# Side-chain swaps in a nanobody against a muconolactone isomerase domain protein

The target was a muconolactone isomerase domain-containing protein from Actinomycetes, possibly a single domain of it.

Target sequence: MPTFMVIATFDPETDLPQMKSVIAEEVAQVKVLQGEGRLTSLHISSARGTVFLGILAEDAAEAQATVQTLPMAKWWAIDVYPTDQPPA

Starting nanobody: EVQLQASGGGLVQAGGSLRLSCAASGSDFSTIKMAWYRQSPGKERELVAKSQYGRLKDADSVKGRFTISNDAAKNTVDLQMNSLKPEDTAVYYCNAYFMYADPRRLEIYDVWGQGTQVTVSS

Co-folded model of the target and the binder:
Amino acid sequence: MPTFMVIATFDPETDLPQMKSVIAEEVAQVKVLQGEGRLTSLHISSARGTVFLGILAEDAAEAQATVQTLPMAKWWAIDVYPTDQPPA
Amino acid sequence: EVQLQASGGGLVQAGGSLRLSCAASGSDFSTIKMAWYRQSPGKERELVAKSQYGRLKDADSVKGRFTISNDAAKNTVDLQMNSLKPEDTAVYYCNAYFMYADPRRLEIYDVWGQGTQVTVSS
């Protein structure tokens, strides 16, 4: 099953009080996706409003749908990158 | 705990300049948003300028006259105010959203500094 790198960029006008109010739900859903093996890596550049997610999925549409289950996805512009393993 | 302290206010003649500073105390935090607001007597607090996710925006009422900037070495965010008018007379407040540098915490905190008075005379 391929791994996708998903880059999620916050809208620069994100309503920060509203975003703060869903943090607990975001953390819970992250744990669900990690427990199911669908979220393989998570990195956050807070100052740049950018989230990097490694997603196991059958295709790009499934990878995007997986990321869109996260409460904060309503503020994201989502870019999905298929990835390859580097040569040995 | 992050605390913000605004300073640099005072009395200045119309057409003059002032530089406000907002000092953040605390350690190991990433700043998501820094903003300056102002409030005149009998009016609502209004946004003056902000930096959010690295994108700058200023209010129409101060357009082109005020510039917001960061100084990471001093842990300060500054507001350079040029071409001041009597209408700019207000208490100025800084506001920040930040998170700690611990990558295992997904927590966002917001803080307000105490205000600093700016008075622009005719």

The site on the target comprised a loop from D11 to T14, strand residues F10 and G49, a helical surface from L16 to V27, and a helical turn from S46 to R48. The nanobody met the loop with CDR2, the helical surface mainly with CDR3, and target L16 and S46 with CDR1. Numbering is sequential along each chain and follows no antibody scheme. All structures and binding changes here were predicted by computation, and none was observed experimentally.

## 1. Y to F at position 53

With Y swapped to F at position 53, predicted affinity climbed. This CDR2 residue kept its packing against target F10, R48 and G49 and added L16. Shedding the hydroxyl probably suited the ring to these largely nonpolar surroundings. The swap was carried forward.

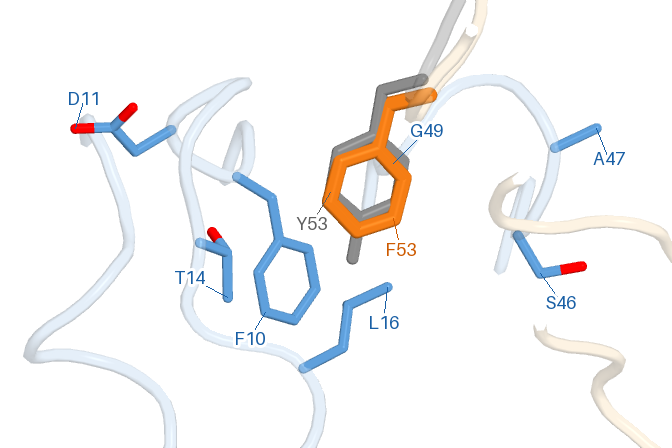
Y to F at position 53, old side chain gray and new orange, with target residues including F10, L16 and G49 in blue. In every panel, a dashed line is a polar contact in that particular model; some don't hold up in repeat predictions, and the text doesn't count them.

## 2. K to T at position 50, I to W at position 108

Next to the best design so far, the candidate with K to T at position 50 and I to W at position 108 was predicted to bind far worse. Short, neutral threonine gave up the salt bridge to target E13. Tryptophan reached target L16 but lost a backbone hydrogen bond to K20, while binder Y97 parted from target P17 and binder D110 from K20. Lost charge pairing and crowding in CDR3 may both have contributed.

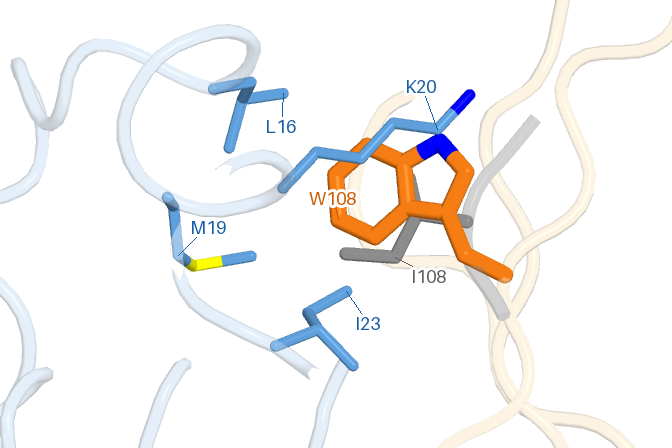
I to W at position 108, beside target L16, M19, K20 and I23.

## 3. S to L at position 30, Y to V at position 97

Swapping S to L at position 30 and Y to V at position 97 gave a loss in computed affinity. Leucine touched target S46 but could not hydrogen-bond to it as serine had. Valine kept target L16 but, unlike the larger tyrosine, missed P17. The salt bridges from binder K57 to target E13 and binder D110 to target K20 also disappeared.

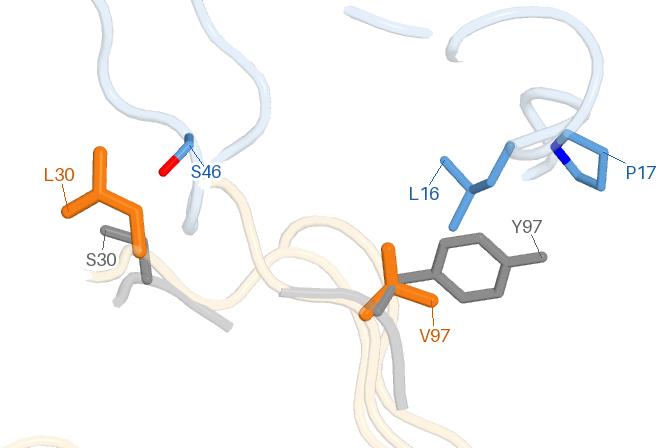
Y to V at position 97 and S to L at position 30, with target L16, P17 and S46.

## 4. D to W at position 110

D to W at position 110 left a large predicted advantage with the best design so far. Aspartate had formed a salt bridge with target K20, and the candidate could not be placed reliably on the target. The missing charge, the bulky ring or both may have been responsible.

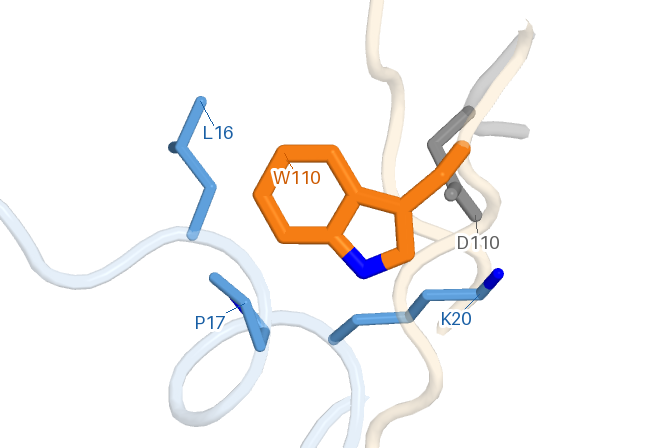
D to W at position 110, overlaid on the earlier pose near target L16, P17 and K20.

## 5. D to T at position 28

D to T at position 28 yielded a binder expected to grip about as firmly as the best design so far. Neither side chain made lasting contact from this CDR1 position, which probably explained the tolerance. Binder L106 picked up target I23 without evident benefit, and the swap was not kept.

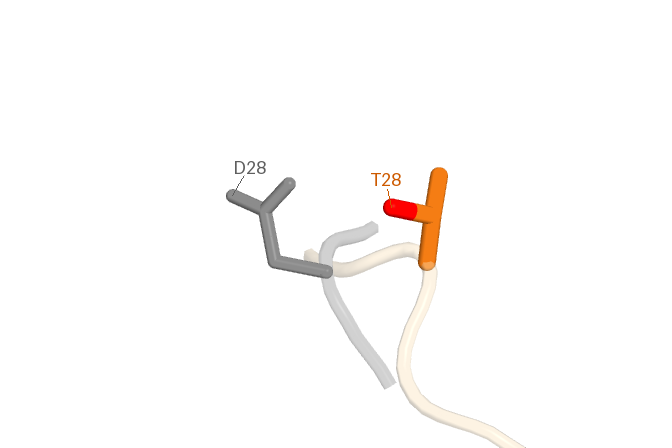
D to T at position 28, with no target residue near enough to draw.

## 6. K to R at position 50, F to L at position 53

After K to R at position 50 and F to L at position 53, the complex was predicted to form far less readily. No dependable binding geometry emerged. Arginine preserved the charge that had paired with target E13, and leucine the nonpolar character that had suited target F10 and L16, so shape probably mattered at one or both positions.

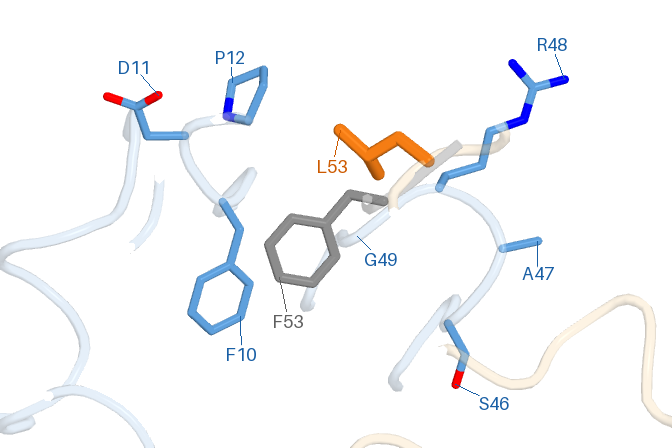
F to L at position 53, near target F10, R48 and G49.

## 7. R to V at position 55, E to D at position 107

With R to V at position 55 and E to D at position 107, modelled affinity rose. Valine kept arginine's contact with target P12, a natural partner for a small nonpolar group, and binder Q52 now packed there too. Glutamate had made no steady contact, whereas the shorter aspartate formed a salt bridge with target K20 as binder D110 lost its own. Both swaps were carried forward, their separate contributions unknown.

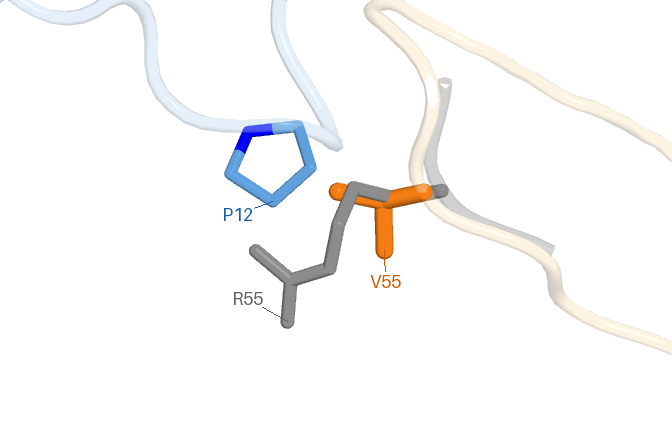
R to V at position 55, beside target P12.

## 8. F to S at position 53

F to S at position 53 brought a large loss in predicted affinity. The ring had lain against target F10, L16, R48 and G49, and without it the nanobody's placement was uncertain. Small, polar serine presumably could not fill that space.

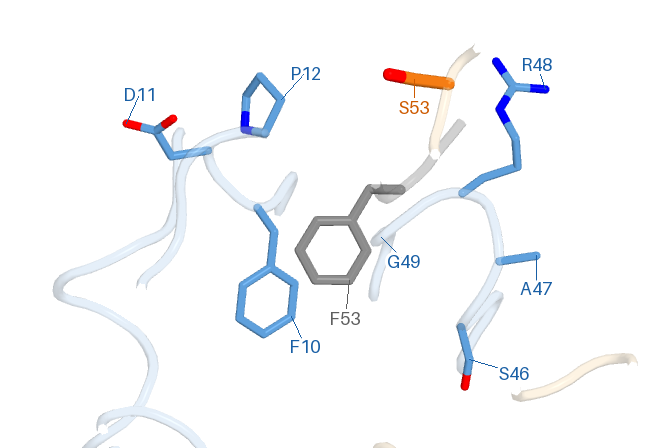
F to S at position 53, overlaid on the earlier pose near target F10, R48 and G49.

## 9. F to K at position 53

For F to K at position 53, the binding prediction strongly favored the best design so far. Again no trustworthy complex emerged. Lysine is long but flexible and charged, probably a poor substitute for a flat ring beside target F10, L16 and the positive R48.

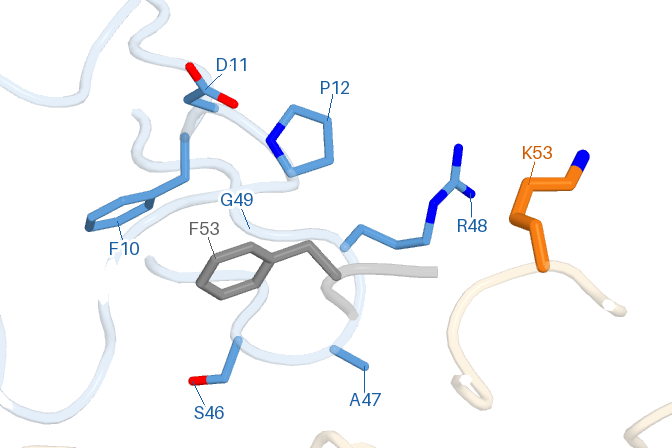
F to K at position 53, overlaid on the earlier pose near target F10, R48 and G49.

## 10. K to D at position 50, L to D at position 106

K to D at position 50 and L to D at position 106 yielded a far weaker predicted grip, with no settled docking arrangement. The first swap put a negative charge where lysine had paired with the negative target E13. The second put one where leucine had covered the nonpolar target I23 and V27. Either mismatch could have caused the loss.

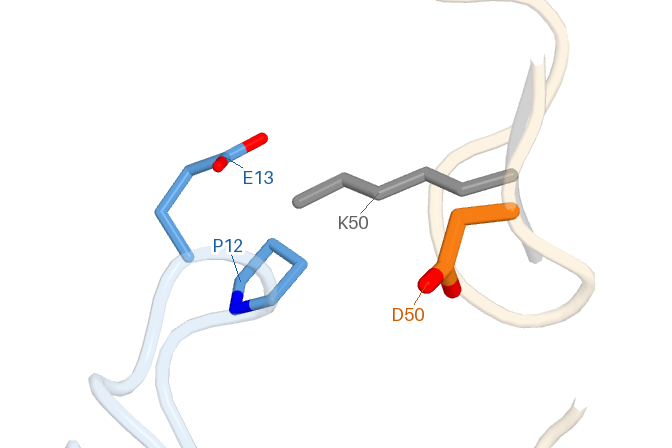
K to D at position 50, overlaid on the earlier pose near target P12 and E13.

## 11. K to L at position 33, D to Y at position 107

After K to L at position 33 and D to Y at position 107, the complex was expected to form less readily. Leucine met target L16 as lysine had, but tyrosine dropped the salt bridge to target K20 and found no other partner. Binder I32 also lost target L16, and binder I108 its backbone hydrogen bond to K20. Contact between binder M99 and target S46 apparently did not compensate.

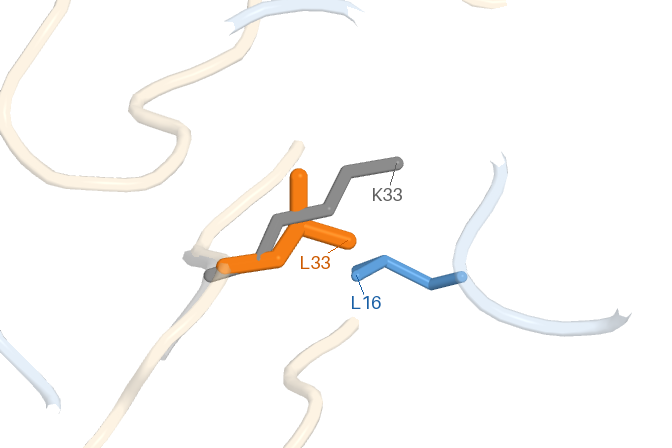
K to L at position 33, beside target L16.

## 12. F to L at position 53, L to S at position 106

With F to L at position 53 and L to S at position 106, predicted affinity fell sharply, and the binding mode was unresolved. The swaps removed the ring against target F10 and L16 and the leucine against target I23 and V27, plausibly thinning two nonpolar contacts at once.

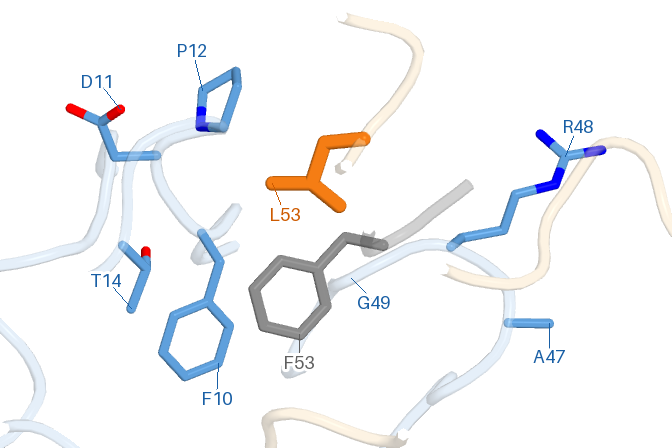
F to L at position 53, near target F10, T14, R48 and G49.

## 13. D to E at position 107, Y to D at position 109

D to E at position 107 with Y to D at position 109 gave essentially no change in computed affinity. Binder residue 107 lost its salt bridge to target K20 and only grazed I23, while the previously unengaged binder residue 109 took up the bridge. One acid may have stood in for the other. Neither swap was kept.

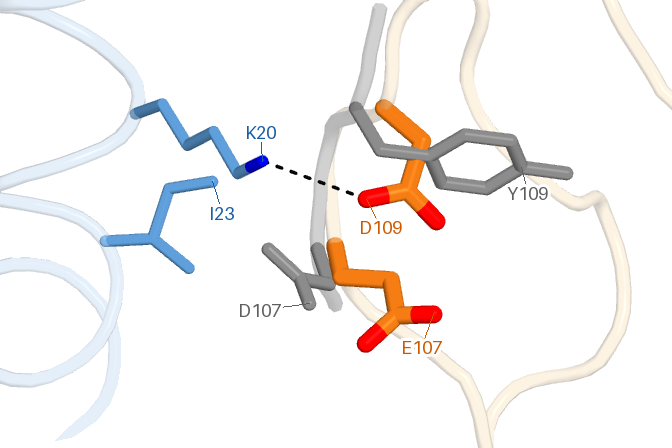
D to E at position 107 and Y to D at position 109, with target K20 and I23.

## 14. D to N at position 107, Y to W at position 109

The candidate with D to N at position 107 and Y to W at position 109 roughly tied with the best design so far in predicted binding. Asparagine only brushed target K20 and I23, tryptophan brushed K20, and binder M99 gained target S46. No acid replaced the lost salt bridge this time, suggesting that it was dispensable. These swaps were also set aside.

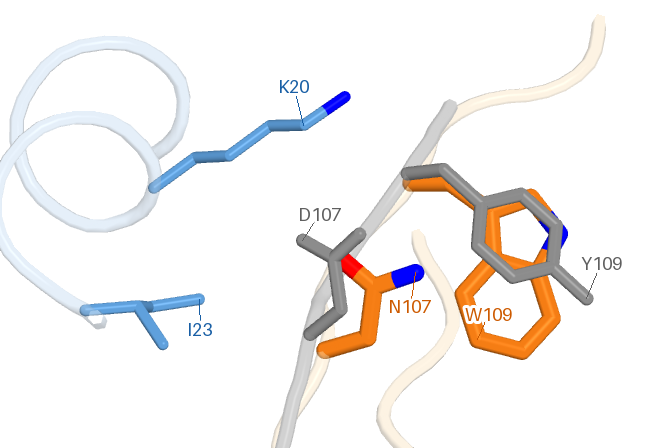
D to N at position 107 and Y to W at position 109, with target K20 and I23.

## 15. S to T at position 30, A to V at position 101

S to T at position 30 and A to V at position 101 yielded a binder predicted to grip more firmly. Serine had only skimmed target S46, whereas threonine, with its extra methyl group, packed against A47. Binder residue 101 made no steady contact in either form, though an indirect effect on CDR3 remained possible. Both swaps were carried forward.

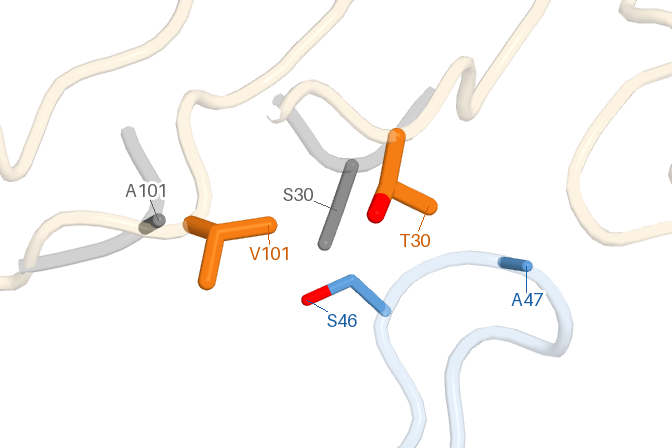
S to T at position 30 and A to V at position 101, with target S46 and A47.

## 16. T to S at position 30, Y to L at position 97

After T to S at position 30 and Y to L at position 97, the modelled complex formed far less readily. Serine traded packing against target A47 for a hydrogen bond to S46. Leucine, like valine earlier, held target L16 but missed P17, hinting that tyrosine's reach mattered. Binder Q52 lost its packing with target P12, binder D107 its bridge to K20, and binder I108 its contact with M19. New contacts from binder G54 and M99 to target A47 and S46 did not make up the difference.

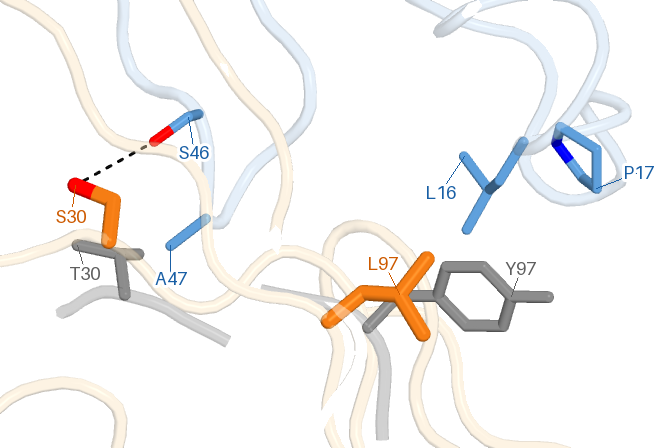
Y to L at position 97 and T to S at position 30, with target L16, P17, S46 and A47.

## 17. F to I at position 53, V to S at position 55

With F to I at position 53 and V to S at position 55, computed affinity dropped steeply, and no convincing placement was found. Branched isoleucine may have fitted poorly where the ring had met target F10 and L16, while serine offered less nonpolar surface to target P12.

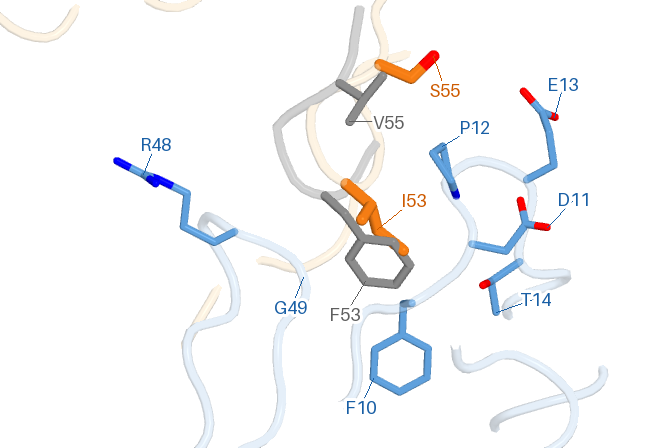
F to I at position 53 and V to S at position 55, near target F10, P12, R48 and G49.

## 18. Q to L at position 52, D to W at position 107

Q to L at position 52 with D to W at position 107 left the best design so far well ahead in predicted binding. Leucine still packed against target P12 and L16 but lost glutamine's hydrogen bonds to the backbone of P12 and T14. Tryptophan lost the bridge to target K20 and scarcely reached I23, while binder T30 and M99 gained target S46. Since candidate 14 had tolerated losing that bridge, the missing hydrogen bonds or tryptophan's bulk seemed likelier causes.

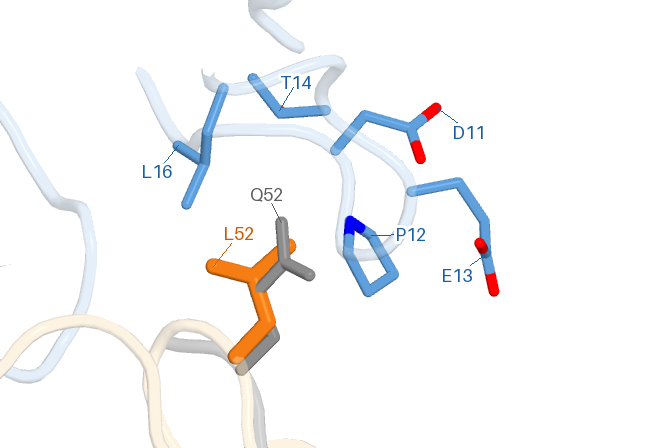
Q to L at position 52, beside target P12, T14 and L16.

## 19. F to L at position 53, Y to R at position 97

F to L at position 53 and Y to R at position 97 yielded a binder expected to hold far less firmly, and its position on the target stayed undetermined. Both rings had touched target L16. Removing them, and bringing a charge toward target L16 and P17, probably disrupted the nonpolar center of the interface.

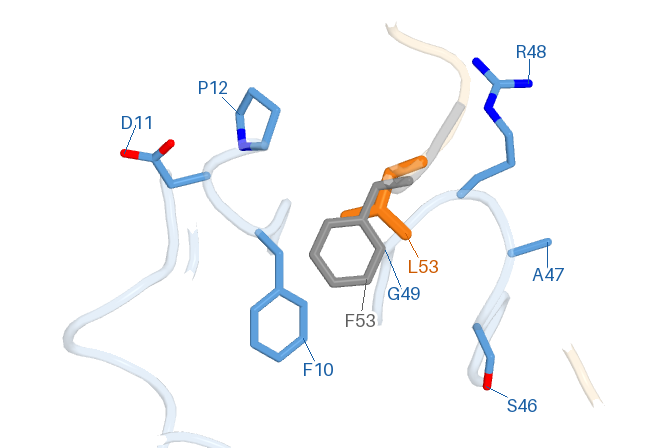
F to L at position 53, overlaid on the earlier pose near target F10, R48 and G49.

## The resulting design and what the target favored

Candidate 15 was the best overall, with far better predicted binding than the start. It carried S to T at position 30, Y to F at position 53, R to V at position 55, A to V at position 101 and E to D at position 107.

Final sequence: EVQLQASGGGLVQAGGSLRLSCAASGSDFTTIKMAWYRQSPGKERELVAKSQFGVLKDADSVKGRFTISNDAAKNTVDLQMNSLKPEDTAVYYCNAYFMYVDPRRLDIYDVWGQGTQVTVSS

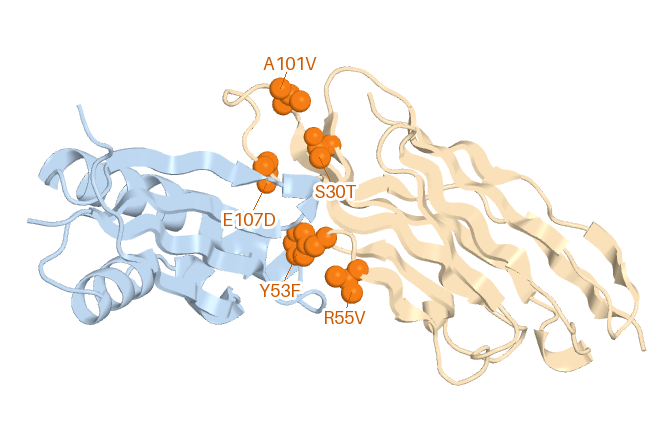
The whole final complex, target pale blue and binder pale orange, with side chains that differ from the start as orange spheres.

The predictions most clearly favored phenylalanine at binder position 53, against target F10, L16, R48 and G49. Tyrosine was weaker there, and serine and lysine far weaker. Every candidate with leucine or isoleucine there also fared far worse, though each carried a second swap.

Paired swaps gave less direct support for binder Y97 spanning target L16 and P17, binder Q52 hydrogen-bonding to the loop backbone, and binder K50 pairing with target E13 alongside binder K57. They also favored aliphatic side chains at binder positions 106 and 108 near target I23, and compact ones at 30 and 55 against target A47 and P12. Several CDR3 acids could pair with target K20, although that bridge appeared optional.

The predictions argued against losing the rings at binder positions 53 and 97, removing the charge at 50, putting polar groups on the nonpolar contacts, and introducing bulky aromatics at 107, 108 or 110.